Side-chain variants of a minibinder against EutN

The N-terminal methionine of the ethanolamine utilization protein EutN offers a binder both a flexible hydrophobic side chain and the polar backbone of a chain end. The site around it includes an open strand edge, a patch of nonpolar residues and a short polar helix. All structures and outcomes here are computed rather than measured, so every effect on binding is a prediction.

Target sequence: MIIAKVVGSIVATTKAEKLTGKKLLIVTPLDMKSIEEDGKPLVAIDTVGSGIGEVVLVVSGSSARQTEATTGVPVDAAIVGIVDQIEIQGNLTFSKGGS

Starting minibinder, 94 residues: ETITFRPRKNPKNLAEYLKALMKDLAKDYGVKDVKFKEKLSKSGRVKEIELTSSDGKIKITAKERIDNGKLEYVITVYDENGNVLFELIVIPPQ

In the starting model, the binder's first strand pairs with the target's strand from Ile82 to Glu87, laying binder Ile3 and Phe5 on the nonpolar patch. The binder's first helix gathers Leu21, Asp24, Leu25 and Asp28 around target Met1. Each variant is made from, and compared with, the best design so far, called the parent. Swaps always refer to binder positions.

(1) The p.Arg6Trp variant scores far below the parent. Binder Arg6, in the first strand, pairs its backbone with target Ile82, while its side chain lies against target Asp84 and forms a salt bridge to it. With tryptophan, the complex cannot be modelled reliably. A bulky neutral ring cannot replace the charge pair, which probably helps hold the strands together.

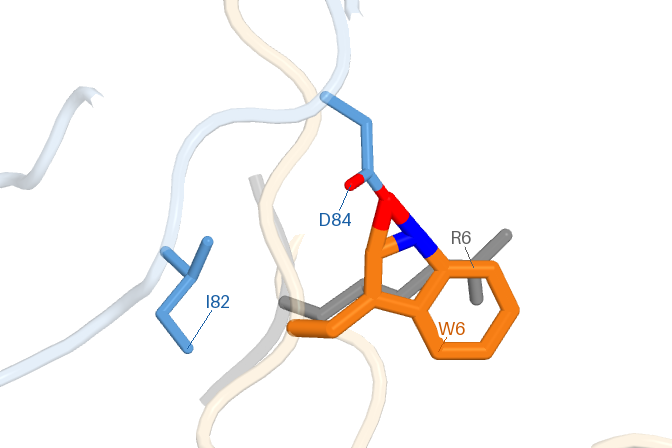
The p.Arg6Trp swap beside target Ile82 and Asp84, with the old side chain gray, the new one orange and target residues blue. Only one of the repeated predictions is pictured each time, with dashes for its possible hydrogen bonds; the text goes by what most predictions agree on, which may be fewer bonds.

(2) With p.Asp24Leu, the design is predicted to bind much more weakly. From the first helix, binder Asp24 hydrogen-bonds to the backbone of target Met1 and Ser60 and rests against target Met1 and Val59. Leucine is similar in shape, but its side chain cannot accept hydrogen bonds, a likely reason that the variant finds no dependable placement.

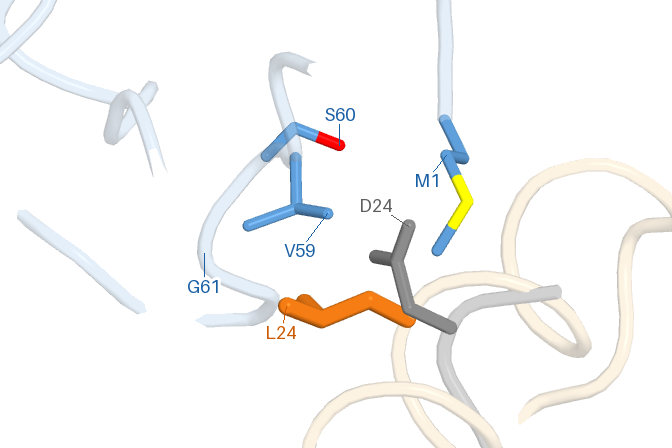
The p.Asp24Leu swap with target Met1, Val59, Ser60 and Gly61.

(3) Combining p.Arg8Pro and p.Asp24Glu gives a variant that is inferior by the score. In the parent, binder loop residue Arg8 touches target Val48 and hydrogen-bonds to its backbone, a bond that proline cannot donate. Glutamate keeps the charge at position 24 but carries it farther out, perhaps overshooting the target backbone. The variant's placement is uncertain, and the two effects cannot be separated.

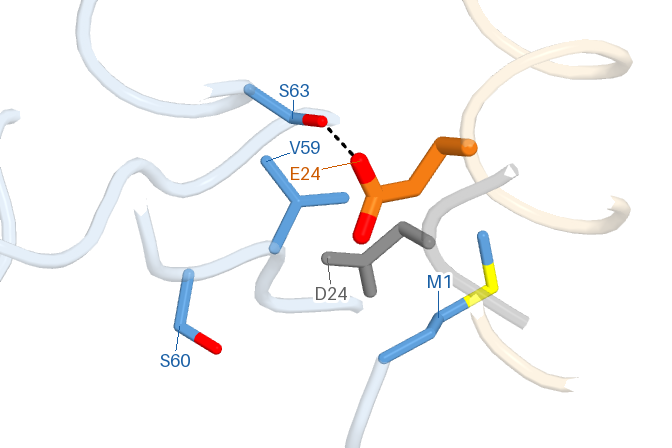
The p.Asp24Glu swap with target Met1, Val59, Ser60 and Ser63.

(4) The variant carrying p.Arg8Pro and p.Ala20Val is expected to be a stronger binder. Binder Pro8 gives up the arginine's hydrogen bond but sits against both target Thr47 and Val48. In the binder helix, where Ala20 makes no lasting contact, valine reaches target Ser63 and Gln66, and binder Asp24 gains a hydrogen bond to that serine. A stiffer loop and a better-filled gap between helices may both contribute, though neither swap is tested alone. Both are carried forward in the new parent.

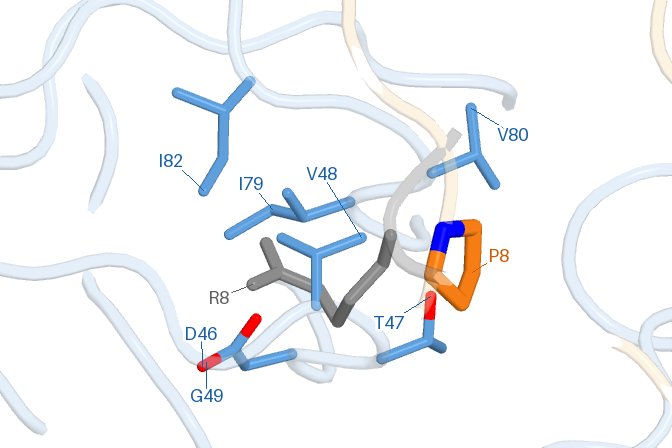
The p.Arg8Pro swap among target residues including Thr47, Val48, Val80 and Ile82.

(5) Introducing p.Pro8Trp weakens predicted binding. Tryptophan keeps the contact with target Val48 but loses the one with target Thr47, while elsewhere binder Leu88 gains contact with target Leu57. The compact proline ring seems to fit this target loop better than a large aromatic group does.

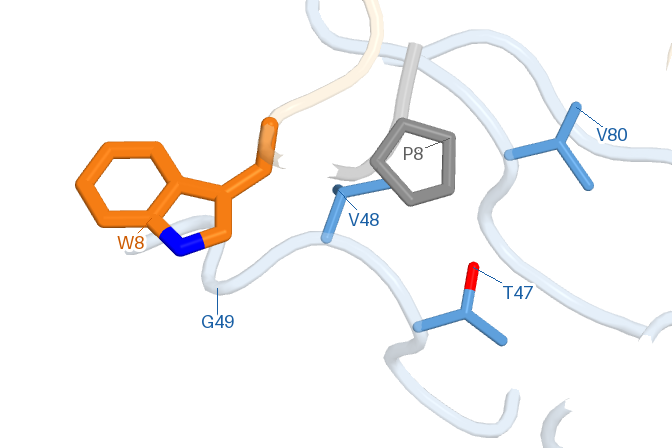
The p.Pro8Trp swap with target Thr47, Val48, Gly49 and Val80.

(6) Together, p.Arg6Val and p.Val20Gln score far below the parent. The first swap removes the salt bridge to target Asp84, and the second puts a longer, polar side chain where valine meets target Ser63 and Gln66. No trustworthy arrangement of the complex emerges. Variant 1 suggests that losing the arginine could be enough, but the glutamine may add to the cost.

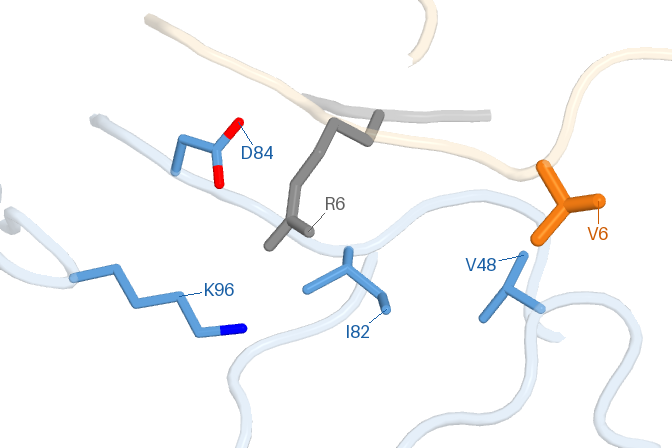
The p.Arg6Val swap, laid onto the parent's pose, with target Val48, Ile82, Asp84 and Lys96.

(7) The p.Val20Ile variant is expected to be a weaker binder. Isoleucine still touches target Gln66 but trades target Ser63 for Thr67, and binder Asp24 loses its hydrogen bond to the backbone of target Ser60. The extra carbon may nudge the binder helix enough to disturb its polar contacts one turn away.

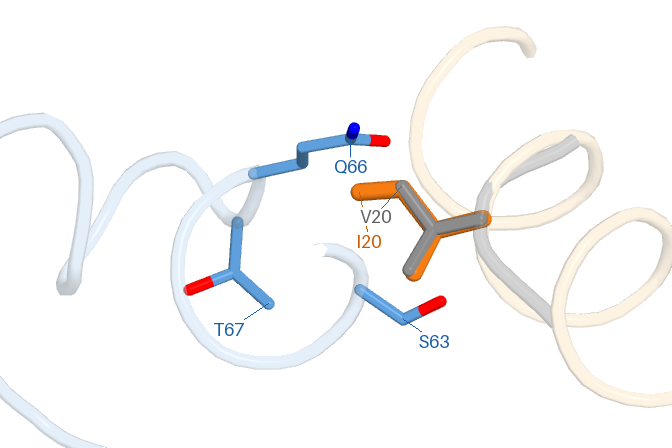
The p.Val20Ile swap with target Ser63, Gln66 and Thr67.

(8) Pairing p.Tyr17Trp with p.Lys27Arg makes the design far inferior by the score. In the parent's helix, Tyr17 hydrogen-bonds to the backbone of target Val80, and Lys27 to target Ser63 and the backbone of target Ser60. Tryptophan lacks the tyrosine hydroxyl, and arginine spreads its charge over a broader group. Either could spoil the bonding geometry, but the modelled complex is too uncertain to show which.

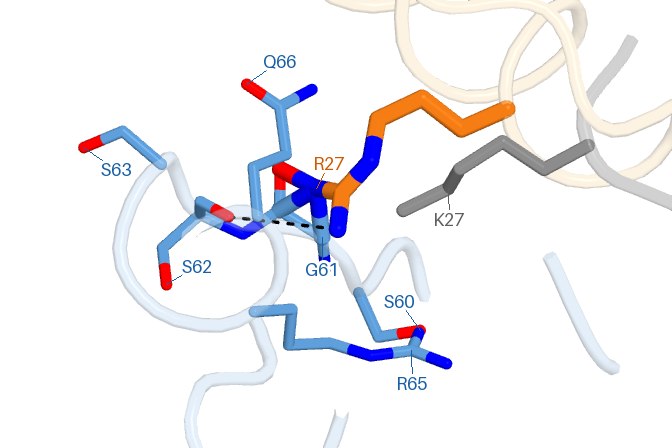
The p.Lys27Arg swap near target residues including Ser60, Ser62, Ser63 and Gln66.

(9) The variant with p.Phe5Trp and p.Lys27His is predicted to bind far more weakly. Binder Phe5 lies on target Leu57 and Val83, where a larger ring may not fit. Histidine, shorter than lysine and mostly neutral, may fall short of target Ser60 and Ser63. The binder has no well-defined position on the target, and neither swap can be singled out.

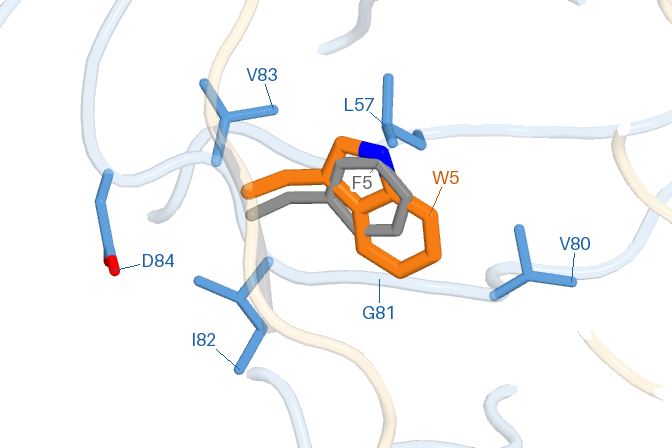
The p.Phe5Trp swap with target Leu57 and the stretch from Val80 to Asp84.

(10) With p.Leu25Met, the design scores below the parent. Both side chains touch target Met1, but in the variant binder Leu21 loses its contact with that residue, and binder Asp24 loses its bond to the backbone of target Ser60. Branched leucine may brace this cluster better than the more flexible methionine.

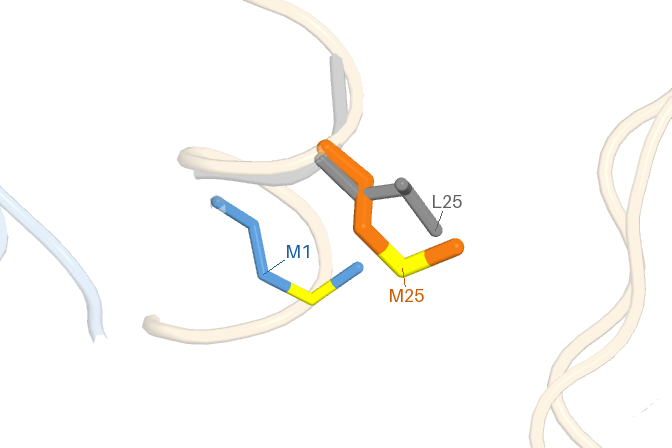
The p.Leu25Met swap beside target Met1.

(11) The p.Ile3Met swap yields a variant expected to be a weaker binder. The binder's isoleucine rests on target Met32, Val83 and Ile86. Methionine keeps the first two, leaves Ile86, and extends to the target's own Ile3 and Leu57. This wider reach does not pay, possibly because a beta-branched residue better supports the strand and covers target Ile86.

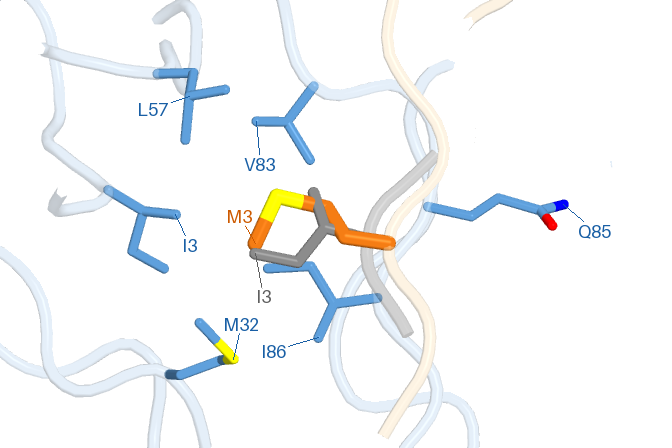
The binder's p.Ile3Met swap among target residues including Ile3, Met32, Leu57, Val83 and Ile86.

(12) Applied to the current parent, p.Asp24Leu is again far inferior by the score. Binder Asp24 here bonds to target Ser63 as well as to the backbone of target Met1 and Ser60. Leucine can supply none of these bonds, and the model settles on no reliable complex. Binder Pro8 and Val20 evidently do not compensate.

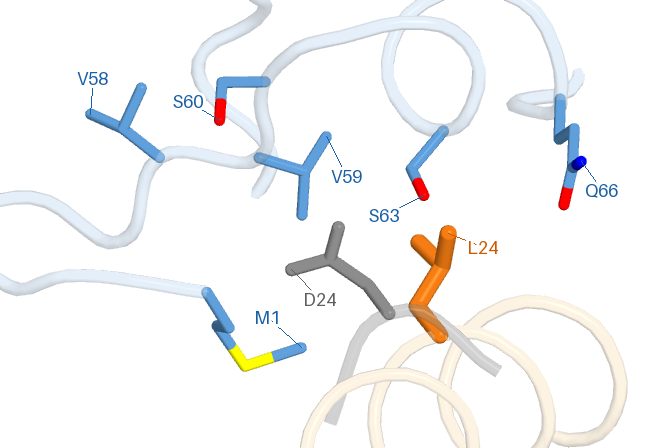
The p.Asp24Leu swap among target residues including Met1, Val59, Ser60 and Ser63.

(13) For p.Ile3Arg, much weaker binding is predicted. The swap puts a long, charged side chain at a position facing target Met32, Val83 and Ile86, and the binder can no longer be placed with confidence. Burying a charge among these nonpolar residues is probably costly, which fits the milder loss with methionine.

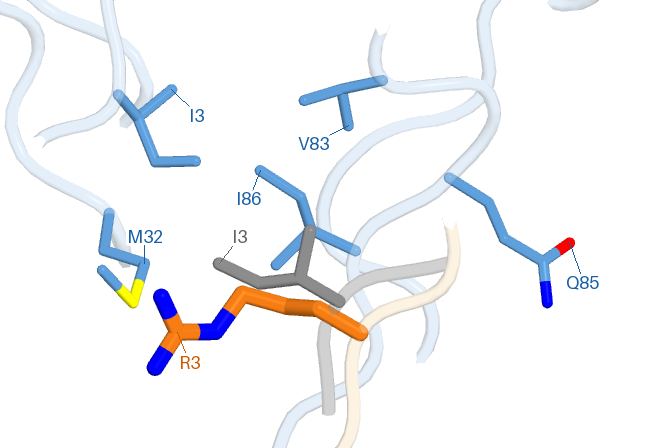
The binder's p.Ile3Arg swap with target Ile3, Met32, Val83, Gln85 and Ile86.

(14) The combination of p.Leu21Val and p.Asp24Phe scores below the parent. Binder Leu21 lies against target Met1 and Val80, whereas valine only grazes Met1. Phenylalanine at position 24 keeps contact with target Val59 but forfeits the aspartate's hydrogen bonds. Elsewhere, binder Lys12 and Lys27 lose hydrogen bonds to target Glu68 and Ser60, respectively, and binder Val20 parts from target Gln66. The loosening cannot be assigned to one swap, and the contacts do not explain why it costs less than leucine at position 24.

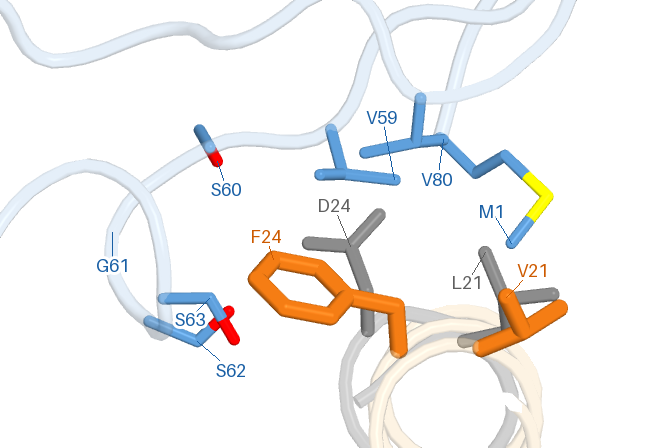
The p.Leu21Val and p.Asp24Phe swaps with target Met1, Val59 to Ser63, and Val80.

(15) The p.Pro11Leu variant is predicted to bind more tightly. Proline in this binder loop hardly reaches target Glu68, whereas leucine lies against it, and the backbone of binder Asn13 gains a hydrogen bond to the same glutamate. In exchange, binder Lys12 stops packing against it, and binder Asp24 loses its bond to target Ser60. Removing the proline may free the loop to settle around the glutamate. This variant becomes the parent.

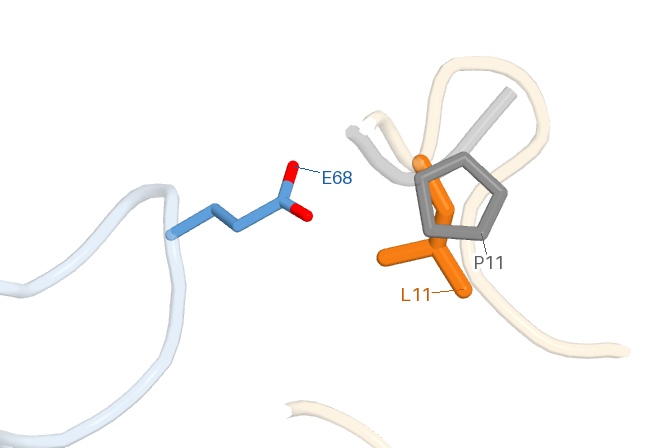
The p.Pro11Leu swap beside target Glu68.

(16) With p.Leu11Arg and p.Phe86Ile, the design is inferior by the score. Despite its complementary charge, arginine only brushes target Glu68. In the binder's sixth strand, isoleucine fails to keep the phenylalanine's contact with target Met32. Binder Lys12 regains its packing against target Glu68, while binder Phe5 loses touch with target Gly81. Reduced packing at either swapped position could account for the result.

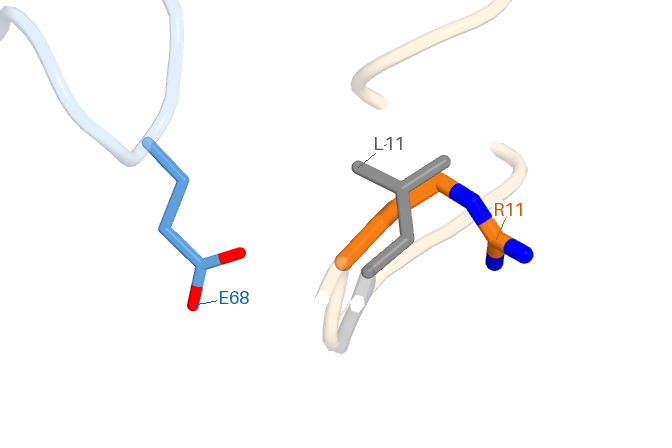
The p.Leu11Arg swap beside target Glu68.

(17) The p.Lys23Arg variant scores about level with the parent. Either side chain on the binder helix only skims target Gln66, so exchanging one positive residue for another probably matters little. Binder Val20 loses contact with target Ser63 at no evident cost, and the swap is not kept.

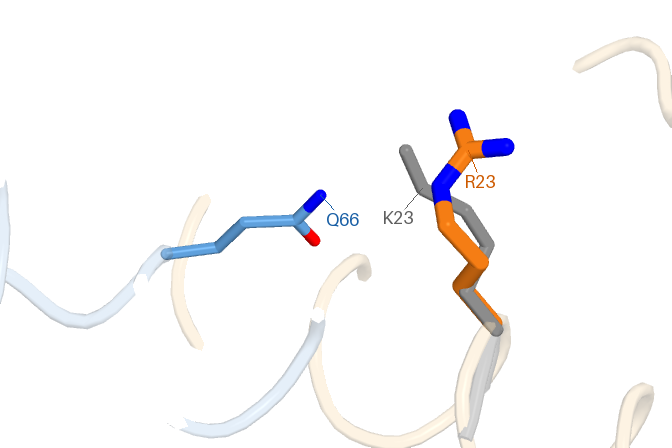
The p.Lys23Arg swap beside target Gln66.

(18) Introducing p.Glu1Gly makes the design superior by the score. The binder's terminal glutamate rests on target Ile88, whereas glycine makes only glancing contact with target Glu87 and Ile88. The contacts do not explain the gain, although removing a negative charge near an acidic target strand may help. The swap is kept.

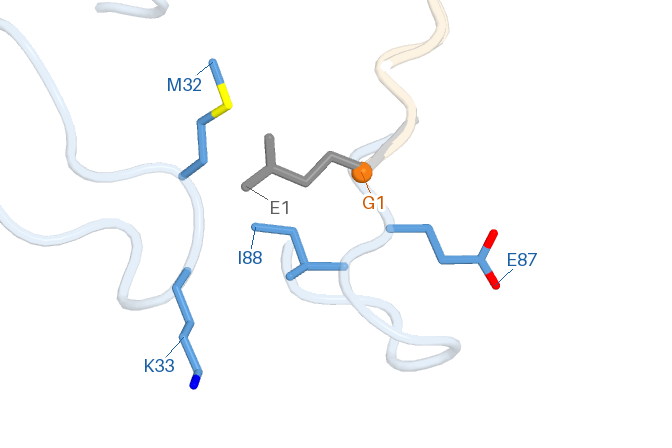
The p.Glu1Gly swap with target Met32, Lys33, Glu87 and Ile88.

Variant 18 is the best design overall. It carries p.Glu1Gly, p.Arg8Pro, p.Pro11Leu and p.Ala20Val, scores far above the starting design, and has a confidently predicted interface.

Final sequence: GTITFRPPKNLKNLAEYLKVLMKDLAKDYGVKDVKFKEKLSKSGRVKEIELTSSDGKIKITAKERIDNGKLEYVITVYDENGNVLFELIVIPPQ

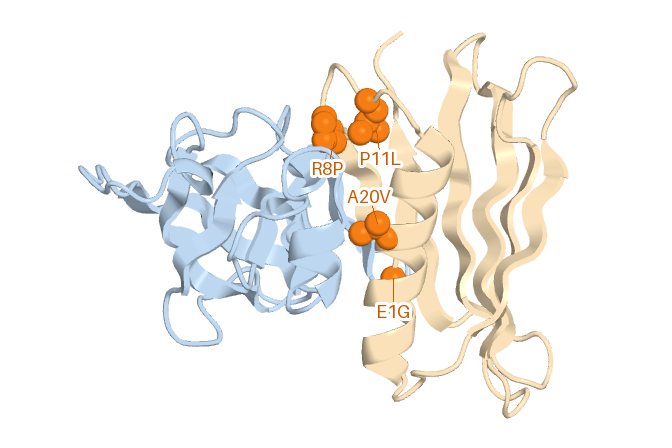
The whole final complex, with the target pale blue, the binder pale orange and side chains that differ from the start as orange spheres.

The predictions favor a binder that pairs a strand with target Ile82 to Glu87, here through the backbone of binder Thr2, Thr4 and Arg6. That strand does best with isoleucine at position 3 and phenylalanine at position 5 on the nonpolar patch around target Val83, and with arginine at position 6 opposite target Asp84.

On the binder helix, they favor a short carboxylate at position 24, bonding to target Ser63 and the backbone of target Met1, with leucines at positions 21 and 25 against the methionine and a compact valine at position 20. Binder Tyr17 and Lys27 add hydrogen bonds, and binder Phe86 covers target Met32, although these three, like binder Phe5 and Leu21, are varied only in paired swaps. In the binder loops, the preferred residues are glycine at position 1, proline at position 8 and leucine at position 11. The leucine may act through loop shape, since the final model holds target Glu68 through the backbone of binder Lys12 and Asn13.

The predictions argue most clearly against a positive charge at binder position 3, loss of the arginine at position 6 and a hydrophobic residue at position 24. They also disfavor extra bulk at positions 8 and 20, and methionine in place of the branched side chains at positions 3 and 25.